A nanobody on a RusA-like resolvase: what each mutation does at the interface

The most distinctive feature of this site is a proline, set in a short loop that carries two more prolines close behind it. It offers the binder a rigid, nonpolar surface with no side-chain charge to pair with. The target is a RusA-like resolvase, shown here perhaps as a single domain; RusA enzymes cut the four-way DNA junctions that form during recombination.

Target, RusA-like resolvase: MEHLLTVPMPRPPMSANDQRRMHWAAQAKAKKQVGEAVTKLARQAGLSDLGPSVVSVTWYAPDKRRRDTDSLGPFLKAALDGLVQAGVWPDDHSDYVVETRMAINKLQVRNPRIEIKVIETDARSELA
Starting nanobody: EVQLVESGGGLVQAGGSLRLSCVASGITVKEAGLAWYRQPPGNERDWVATIVEFFSDYADSVKGRFTVSRDNAKNTLYLQMNSLEPEDTATYYCWDYFNKIWGQGTLVTVSS

Folding the sequences together gives this model.
């Protein structure tokens, strides 16, 4: 089962590069902003008590500038915290979040956004 | 019911200014994630600016000329457009990320 959350941010408010330069209070604020937005989105979508899942973050960037994909790492971590806060899983360790994916898409520069896919692994339906 | 109603569009000469309004009902703009998009004639809808909580951002083509803001008491989103160019001619829409609702649009025509 795939669930799609669209975060209302045209850019992550933090990146791996930004965190090395940002004052610690600004880093904490950006983390909180992402977590709260994701918690709200997950609650609005009715996401709770999911099984083991893959979490994929795709940034649809507003330009074609070259960027390292792993710069999304801090955003992804804050997003996972927000999903846990919403009750999607009890915790975000590997029993629940079995894989994470990060991507930057530069082919839709006119509609920048960040999408989070939560893909509940269909490891199986137990037979009835 | 969530509704977004844009107004303030019109004809303006290049170099001029115009302020667009988006009046919201059914949501509180202070808590919303809202954006302005524009659709030039015969083209796709393009992102212009976003405001959410204490965060705002702009497309490179409008940065420094456009300012997105809101008035929480009037439950209204604004787009202040300065130094307008003919390339800014478009129908301007407001968008609510959380409810996935568009307004009806307001036409801005910038003449040379």
């Amino acid at each position: 089962m795939e669930h799609l959350l669209t975060v209302p941010m045209p850019r992550p408010p933090m990146s791996a590069n930004d965190q090395r330069r940002m004052h610690w209070a600004a880093q904490a604020k950006a983390k909180k902003q992402v977590g709260e937005a994701v918690t709200k989105l997950a609650r609005q979508a009715g996401l709770s008590d999911l099984g083991p899942s893959v979490v994929s973050v795709t940034w649809y960037a507003p330009d074609k500038r070259r960027r390292d994909t792993d710069s999304l790492g801090p955003f992804l971590k804050a997003a996972l915290d927000g999903l846990v806060q919403a009750g999607v899983w009890p915790d975000d360790h590997s029993d629940y979040v079995v894989e994470t994916r990060m991507a930057i898409n530069k082919l839709q520069v006119r509609n920048p956004r960040i999408e989070i896919k939560v893909i509940e692994t269909d490891a199986r339906s137990e037979l009835a | 019911e969530v509704q977004l109603v844009e107004s303030g569009g019109g004809l303006v000469q290049a170099g001029g200014s115009l302020r667009l309004s988006c009046v919201a009902s059914g949501i509180t703009v202070k808590e919303a994630g809202l954006a302005w998009y524009r659709q030039p004639p015969g083209n796709e809808r393009d992102w212009v600016a976003t405001i959410v909580e204490f965060f705002s951002d702009y497309a490179d083509s409008v940065k420094g000329r456009f300012t997105v803001s809101r008035d929480n008491a009037k439950n209204t989103l604004y787009l202040q457009m300065n130094s307008l160019e003919p390339e800014d001619t478009a129908t301007y829409y407001c968008w609510d990320y959380f409810n996935k609702i568009w307004g009806q649009g307001t036409l801005v025509t910038v003449s040379s």

Numbering runs sequentially along each chain, so the nanobody numbers are not those of a standard antibody scheme. The proline is the target's Pro8, followed by Met9 and Pro10. Beside this loop lies a helix presenting Gln33, Ala37, Lys40, Leu41, Gln44 and Ala45, and a second loop supplies Arg110, Asn111 and Pro112. Leu4 and Thr6 sit on a neighboring strand.

In the starting nanobody, CDR3 residues Tyr97 and Phe98 lie against the target's Pro8, and Phe98 also reaches Lys40 and Leu41. In CDR2, the binder's Thr50 and Asp57 contact Pro10, and Asp57 forms a salt bridge with the target's Arg11. Framework residues hold the other edge: Tyr37 hydrogen-bonds to the target's Asn111, Asp46 pairs with Arg110, and Trp47 packs on Pro10 and Pro112. All structures and all binding outcomes here are computed, not measured.

1. The first mutant is T50I/Y97D. In the template, Thr50 in CDR2 packs on the target's Pro10 and Tyr97 in CDR3 packs on Pro8. Versus the template, T50I/Y97D is probably the far weaker binder, so the template stays. No reliable placement emerges for either new side chain. Aspartate swaps an aromatic ring for a negative charge facing a proline, which may be part of the trouble, but the two mutations are not separated.

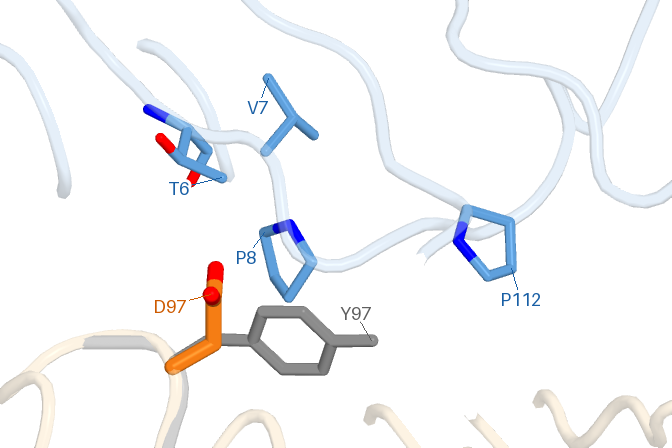
Y97D laid onto the earlier design's pose, with the old side chain gray, the new one orange and the target's Thr6, Val7, Pro8 and Pro112 blue. Throughout, dashed lines are the polar contacts of just the one model drawn; the discussion ignores those that don't recur across predictions.

2. Next comes Y97F/F98S, both in CDR3. Tyr97 packs on the target's Pro8; Phe98 covers Pro8, Lys40 and Leu41. Predicted for Y97F/F98S against the template: equivalent, or nearly so, and the template is kept. Phe97 still packs on Pro8, while Ser98 makes only slight contact with Gln44. The binder's Val52 now packs on Pro8, which may offset some of the nonpolar contact lost at position 98.

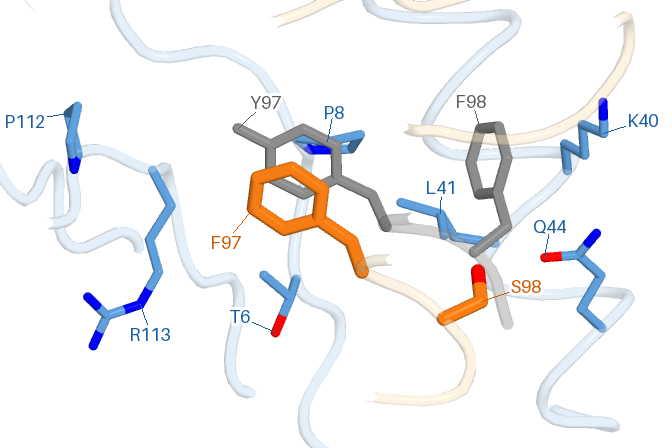
Y97F and F98S beside the target's Thr6, Pro8, Lys40, Leu41 and Gln44.

3. The mutant F98V/N99R also changes CDR3. Phe98 packs on the target's Pro8, Lys40 and Leu41, and Asn99 has no lasting contact. What F98V/N99R does, basically, is boost binding, by prediction, and it becomes the new template. Val98 keeps only Leu41, and Arg99 has no steady partner yet. Elsewhere, the binder's Phe54 gains Met9 and Gln33, Tyr58 loses a backbone hydrogen bond to Arg11, and Glu53 no longer sits near the target's Glu36. Relief of that like-charge pairing may help, though the contacts do not show which mutation matters more.

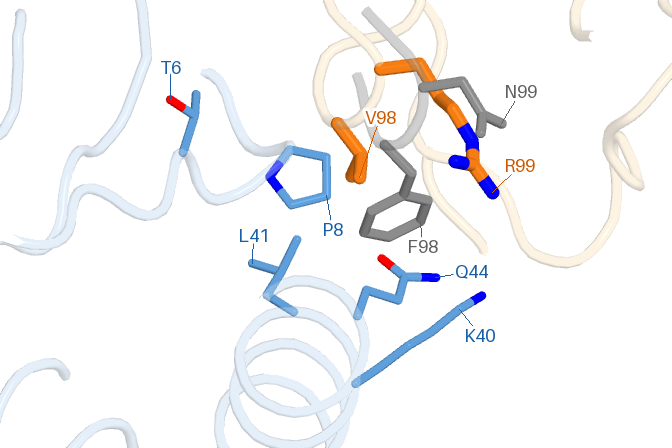
F98V and N99R near the target's Thr6, Pro8, Lys40, Leu41 and Gln44.

4. E31L/T50I touches CDR1 and CDR2. The backbone of Glu31 hydrogen-bonds to the target's Lys40, and Thr50 packs on Pro10. Versus the template, E31L/T50I is probably much the weaker binder, and the template is unchanged. Neither new residue settles into a dependable position. The contacts do not explain the size of the drop: the Glu31 bond comes from the backbone, which leucine also has, and isoleucine is a nonpolar match for proline.

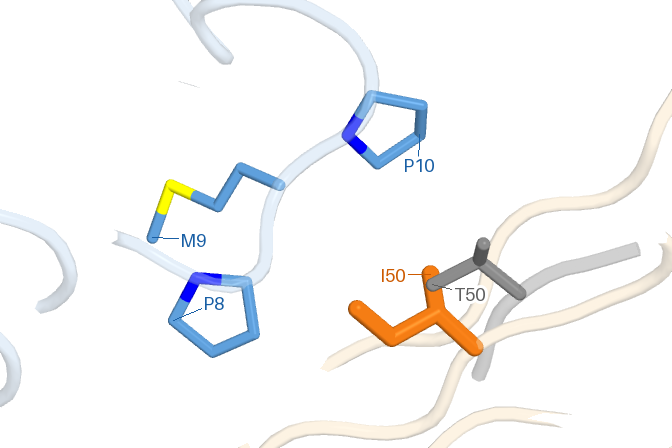
T50I close to the target's Pro8, Met9 and Pro10.

5. In G33V/Y97F, Gly33 of CDR1 only grazes the target's Pro8, while Tyr97 packs on it. Predicted for G33V/Y97F against the template: far worse, so nothing is carried forward. The modelled interface loses its definition at both positions. Since Y97F also appears in the roughly equal mutant Y97F/F98S, the added bulk of valine beside Pro8 is the likelier problem, though that comparison was made in a different background.

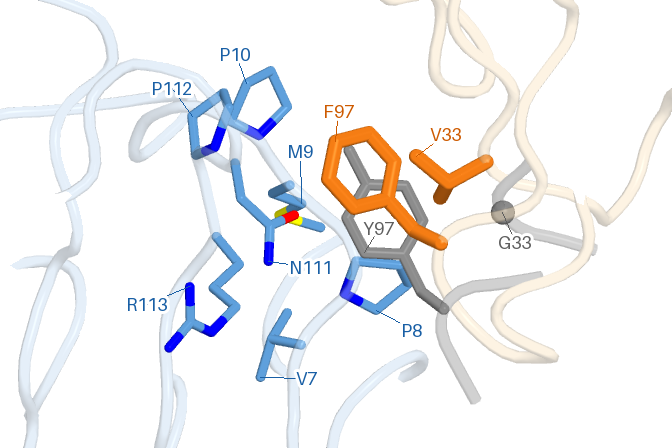
G33V and Y97F around the target's Pro8, Met9, Pro10, Asn111 and Pro112.

6. Y97R/V98T returns to CDR3, where Tyr97 packs on the target's Pro8 and Val98 on Leu41. What Y97R/V98T does, basically, is reduce binding by a large margin, according to the prediction; the template stands. Neither Arg97 nor Thr98 finds a trustworthy position. A charged, flexible arginine is probably a poor replacement for an aromatic ring on proline, but threonine's share is unknown.

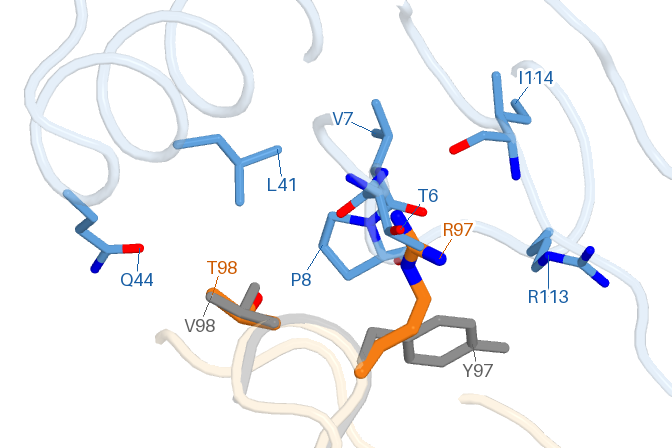
Y97R and V98T laid onto the earlier design's pose, near the target's Thr6, Pro8, Leu41 and Gln44.

7. F54M/F55W alters two neighbors in CDR2. Phe54 packs on the target's Met9, Pro13 and Gln33; Phe55 makes light contact with Pro10 and Arg11. Versus the template, F54M/F55W is probably an equally good binder, give or take, and the template is retained. Met54 now only brushes Gln33, but Trp55 packs on Met9, Pro10, Pro13 and Gln33. The large aromatic ring at 55 seems to take over what Phe54 gives up.

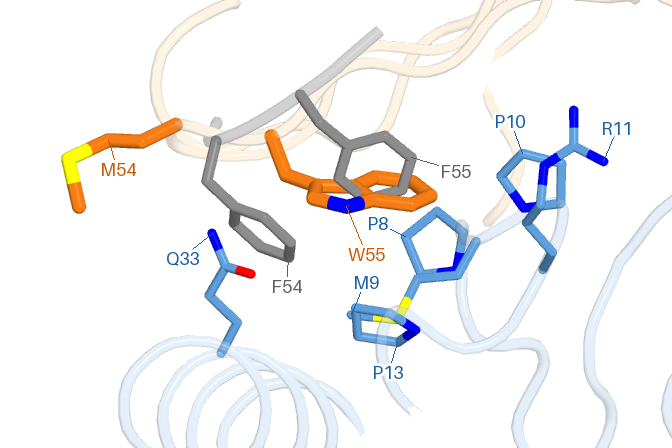
F54M and F55W against the target's Met9, Pro10, Arg11, Pro13 and Gln33.

8. G33R/K100L pairs CDR1 with CDR3. Gly33 lightly meets the target's Pro8, and Lys100 comes near Thr6 without a firm contact. Predicted for G33R/K100L against the template: far worse, and the template remains. Neither replacement has a well-defined position. Arginine is large and charged where glycine had no side chain at all, so crowding is a reasonable suspicion, but the loss of Lys100 may also contribute.

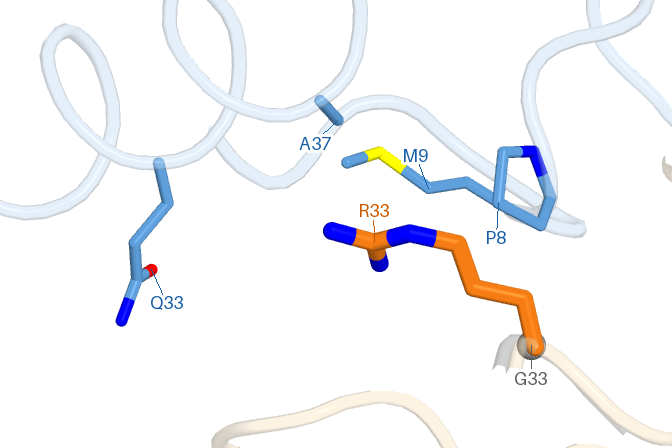
G33R laid onto the earlier design's pose, beside the target's Pro8, Met9, Gln33 and Ala37.

9. In Y97N/V98M, the starting contacts are again Tyr97 on the target's Pro8 and Val98 on Leu41. What Y97N/V98M does, basically, is cut predicted binding sharply, and the template is not replaced. Yet the contacts look respectable: Asn97 packs on Pro8 and its side chain hydrogen-bonds to the backbone of Thr6, while Met98 packs on Lys40 and Leu41. The binder's Phe54 loses Met9. Asparagine has no aromatic ring, and the new hydrogen bond may not repay that loss.

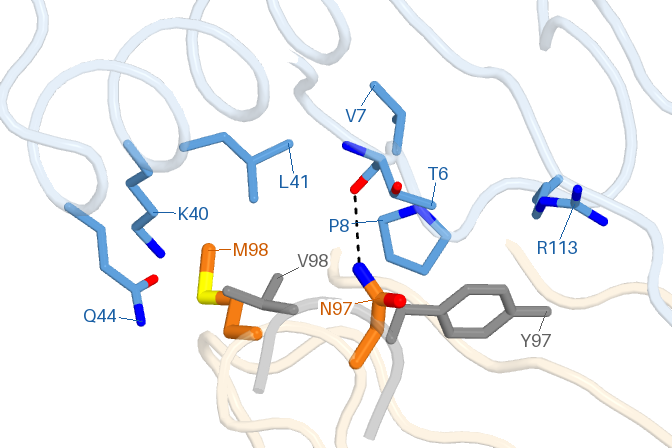
Y97N and V98M near the target's Thr6, Pro8, Lys40, Leu41 and Gln44.

10. V52I/F54L works within CDR2. Val52 packs on the target's Pro8, and Phe54 on Met9, Pro13 and Gln33. Versus the template, V52I/F54L is probably the weaker binder, and the template holds. Ile52 gains Ala37 and Leu41 alongside Pro8, and the binder's Glu53 now packs on Lys40. Leu54, however, barely reaches Gln33. Losing the aromatic packing of Phe54, with no tryptophan next door to replace it, may outweigh the gains.

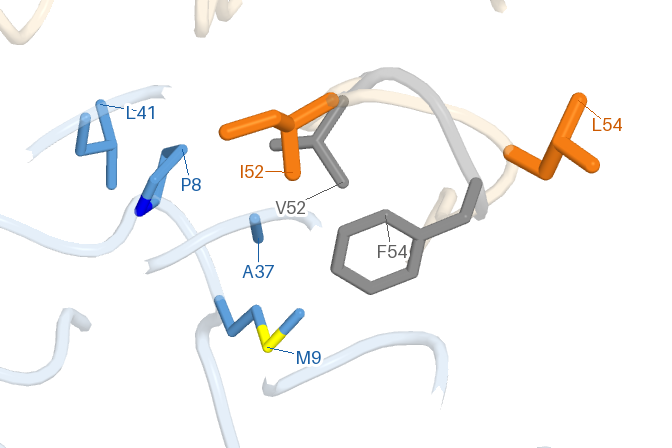
V52I and F54L with the old binder laid onto the new pose, near the target's Pro8, Met9, Ala37 and Leu41.

11. T50R/V98I changes Thr50, which packs on the target's Pro10, and Val98, which packs on Leu41. Predicted for T50R/V98I against the template: far worse, so the template carries on. Both new side chains lack a credible placement. Isoleucine is a modest change from valine, so the long, charged arginine facing Pro10 is the likelier culprit, though this remains an inference.

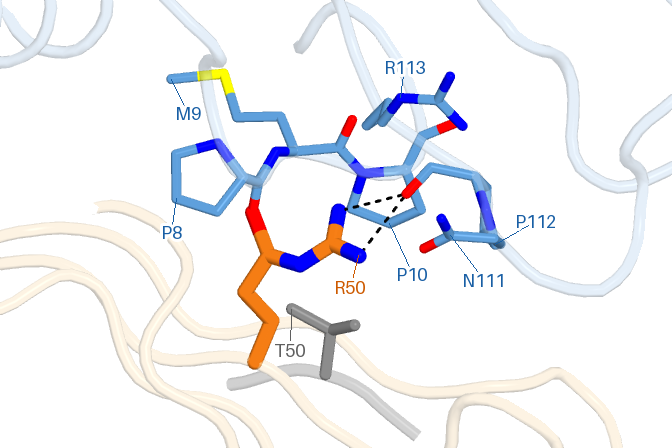
T50R near the target's Pro8, Met9, Pro10, Asn111 and Pro112.

12. E31D/G33A keeps to CDR1, where the backbone of Glu31 hydrogen-bonds to the target's Lys40 and Gly33 skims Pro8. What E31D/G33A does, basically, is reduce predicted binding, and the template is kept. Ala33 now packs on Pro8, but Asp31 has no lasting contact with the target. The lost hydrogen bond at position 31 fits the decline, although the mutations were made together.

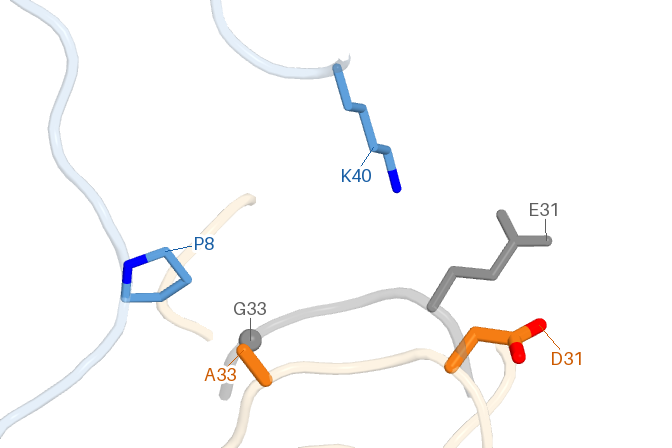
E31D and G33A beside the target's Pro8 and Lys40.

13. D57G/Y97R removes Asp57, which packs on the target's Pro10 and Arg11 and forms a salt bridge with Arg11, and Tyr97, which packs on Pro8. Versus the template, D57G/Y97R is probably a far weaker binder, leaving the template in place. No dependable contacts can be assigned to either residue. Arginine at 97 again puts charge where an aromatic ring met proline, a likely burden, but the effect of D57G cannot be isolated.

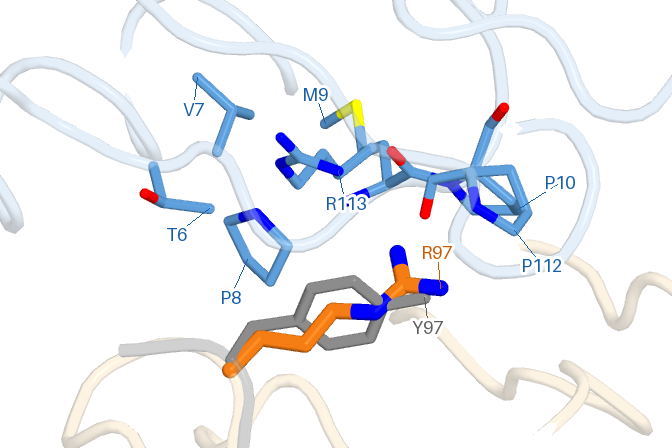
Y97R laid onto the earlier design's pose, around the target's Thr6, Pro8, Met9, Pro10 and Pro112.

14. T50V/V52F changes two CDR2 residues: Thr50, on the target's Pro10, and Val52, on Pro8. Predicted for T50V/V52F against the template: better, and both mutations pass into the new template. Val50 packs on Pro8 and Pro10, while Phe52 spreads over Pro8, Ala37, Lys40 and Leu41. The binder's Glu53 gains Lys40 and Tyr97 gains Thr6, though Phe54 loses Met9. Larger nonpolar contact with the loop and helix is the probable reason.

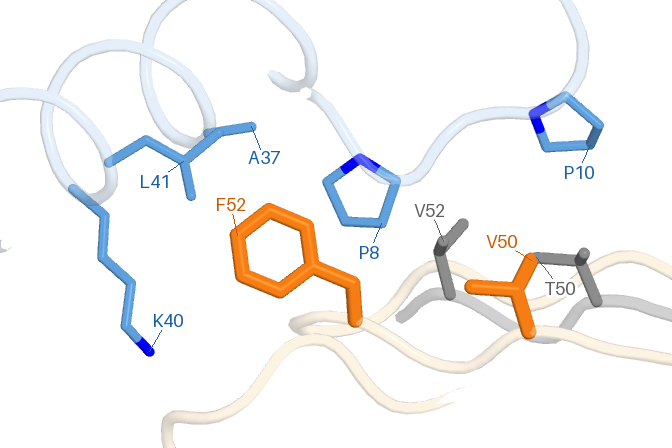
T50V and V52F against the target's Pro8, Pro10, Ala37, Lys40 and Leu41.

15. G33A/D57R affects Gly33, which just meets the target's Pro8, and Asp57, which packs on Pro10 and bridges to Arg11. What G33A/D57R does, basically, is boost predicted binding, and it becomes the template. Ala33 lightly touches Pro8 and Leu41; Arg57 keeps Pro10 but gives up the salt bridge. The binder's Val98 gains Gln44 and Ala45, while Val50 and Phe55 lose Pro10. Lys63 no longer sits near Arg11, easing one like-charge pairing, but the contacts explain the gain only in part.

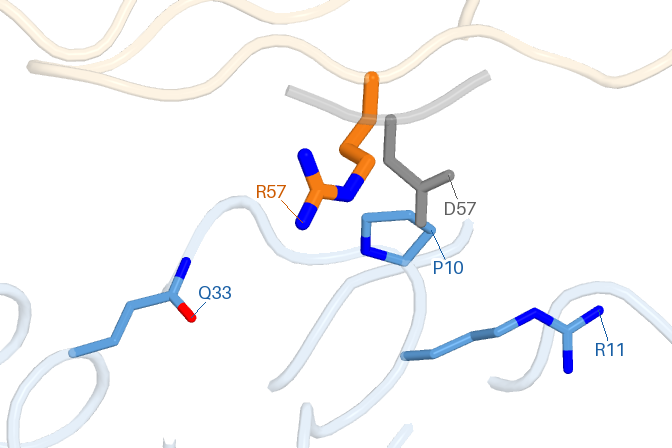
D57R near the target's Pro10, Arg11 and Gln33.

16. E31L/Y97L starts from Glu31, whose backbone hydrogen-bonds to the target's Gln44, and Tyr97, which packs on Thr6 and Pro8. Versus the template, E31L/Y97L is probably the weaker binder by a wide margin, and the template stays. Leu31 keeps the backbone bond, and the binder's Arg57 even gains a hydrogen bond to Gln33. Leu97 retains Pro8 but loses Thr6. Leucine is nonpolar without being aromatic, so the missing ring may matter.

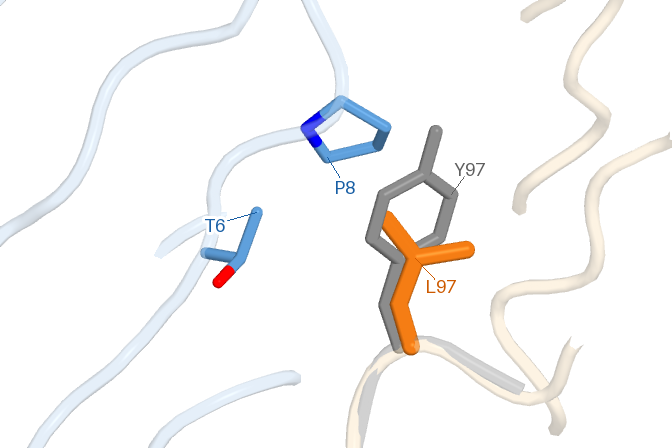
Y97L beside the target's Thr6 and Pro8.

17. Y97H/R99Q changes Tyr97, packed on the target's Thr6 and Pro8, and Arg99, hydrogen-bonded to Gln44. Predicted for Y97H/R99Q against the template: far worse, so the template is unchanged. His97 keeps only Pro8, and Gln99 has no steady partner. The binder's Glu31 gains a salt bridge with Lys40, but Val98 loses Ala45. The lost contacts at 97 and 99 both fit the decline, and their shares cannot be divided.

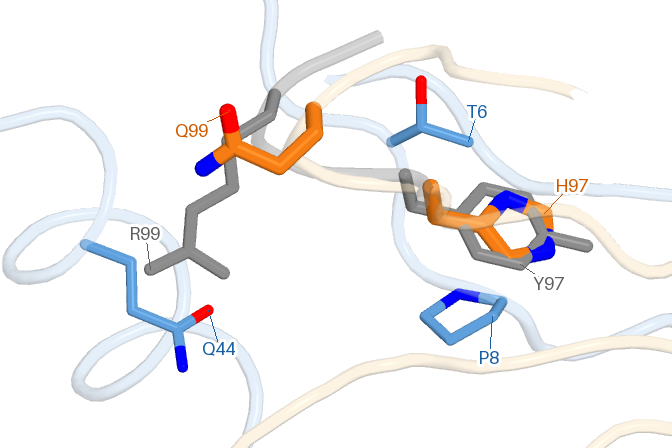
Y97H and R99Q near the target's Thr6, Pro8 and Gln44.

The overall best is therefore the template from G33A/D57R, which also carries F98V/N99R and T50V/V52F. It is predicted to bind far better than the starting nanobody.

Final nanobody: EVQLVESGGGLVQAGGSLRLSCVASGITVKEAALAWYRQPPGNERDWVAVIFEFFSRYADSVKGRFTVSRDNAKNTLYLQMNSLEPEDTATYYCWDYVRKIWGQGTLVTVSS

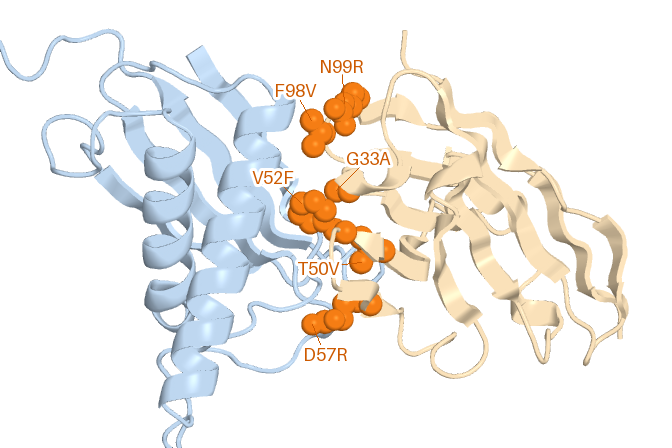
The whole final complex, with the target pale blue, the binder pale orange and the side chains that differ from the start shown as orange spheres.

What this target wants, as far as the predictions go, is a nonpolar, largely aromatic surface over Pro8 and the neighboring helix, with polar contacts around it. Binder position 97 gives the most consistent lesson. Tyrosine is favored; aspartate, arginine, asparagine, leucine and histidine all appear in far weaker mutants, and phenylalanine gives mixed results. Each was tested with a partner, so the pattern is stronger than any single case.

In CDR2, the predictions favor valine at 50 and phenylalanine at 52, introduced together. Isoleucine or arginine at 50 is best avoided, with the same caution about partners. Positions 54 and 55 appear to need at least one large aromatic side chain reaching Met9 or Gln33. At 57, arginine is accepted, so the original salt bridge with the target's Arg11 is not essential.

Position 33 favors something very small: alanine is present in the best design, whereas valine and arginine accompany steep losses. Valine suits 98, against the helix, and Arg99 adds a hydrogen bond to Gln44. Keeping Glu31 is prudent, since every mutant that replaces it is predicted to be weaker, though the contacts do not fully say why. The framework residues Tyr37, Asp46 and Trp47, which meet Asn111, Arg110 and the prolines at 10 and 112, were never varied; keeping them is sensible, but their importance is untested.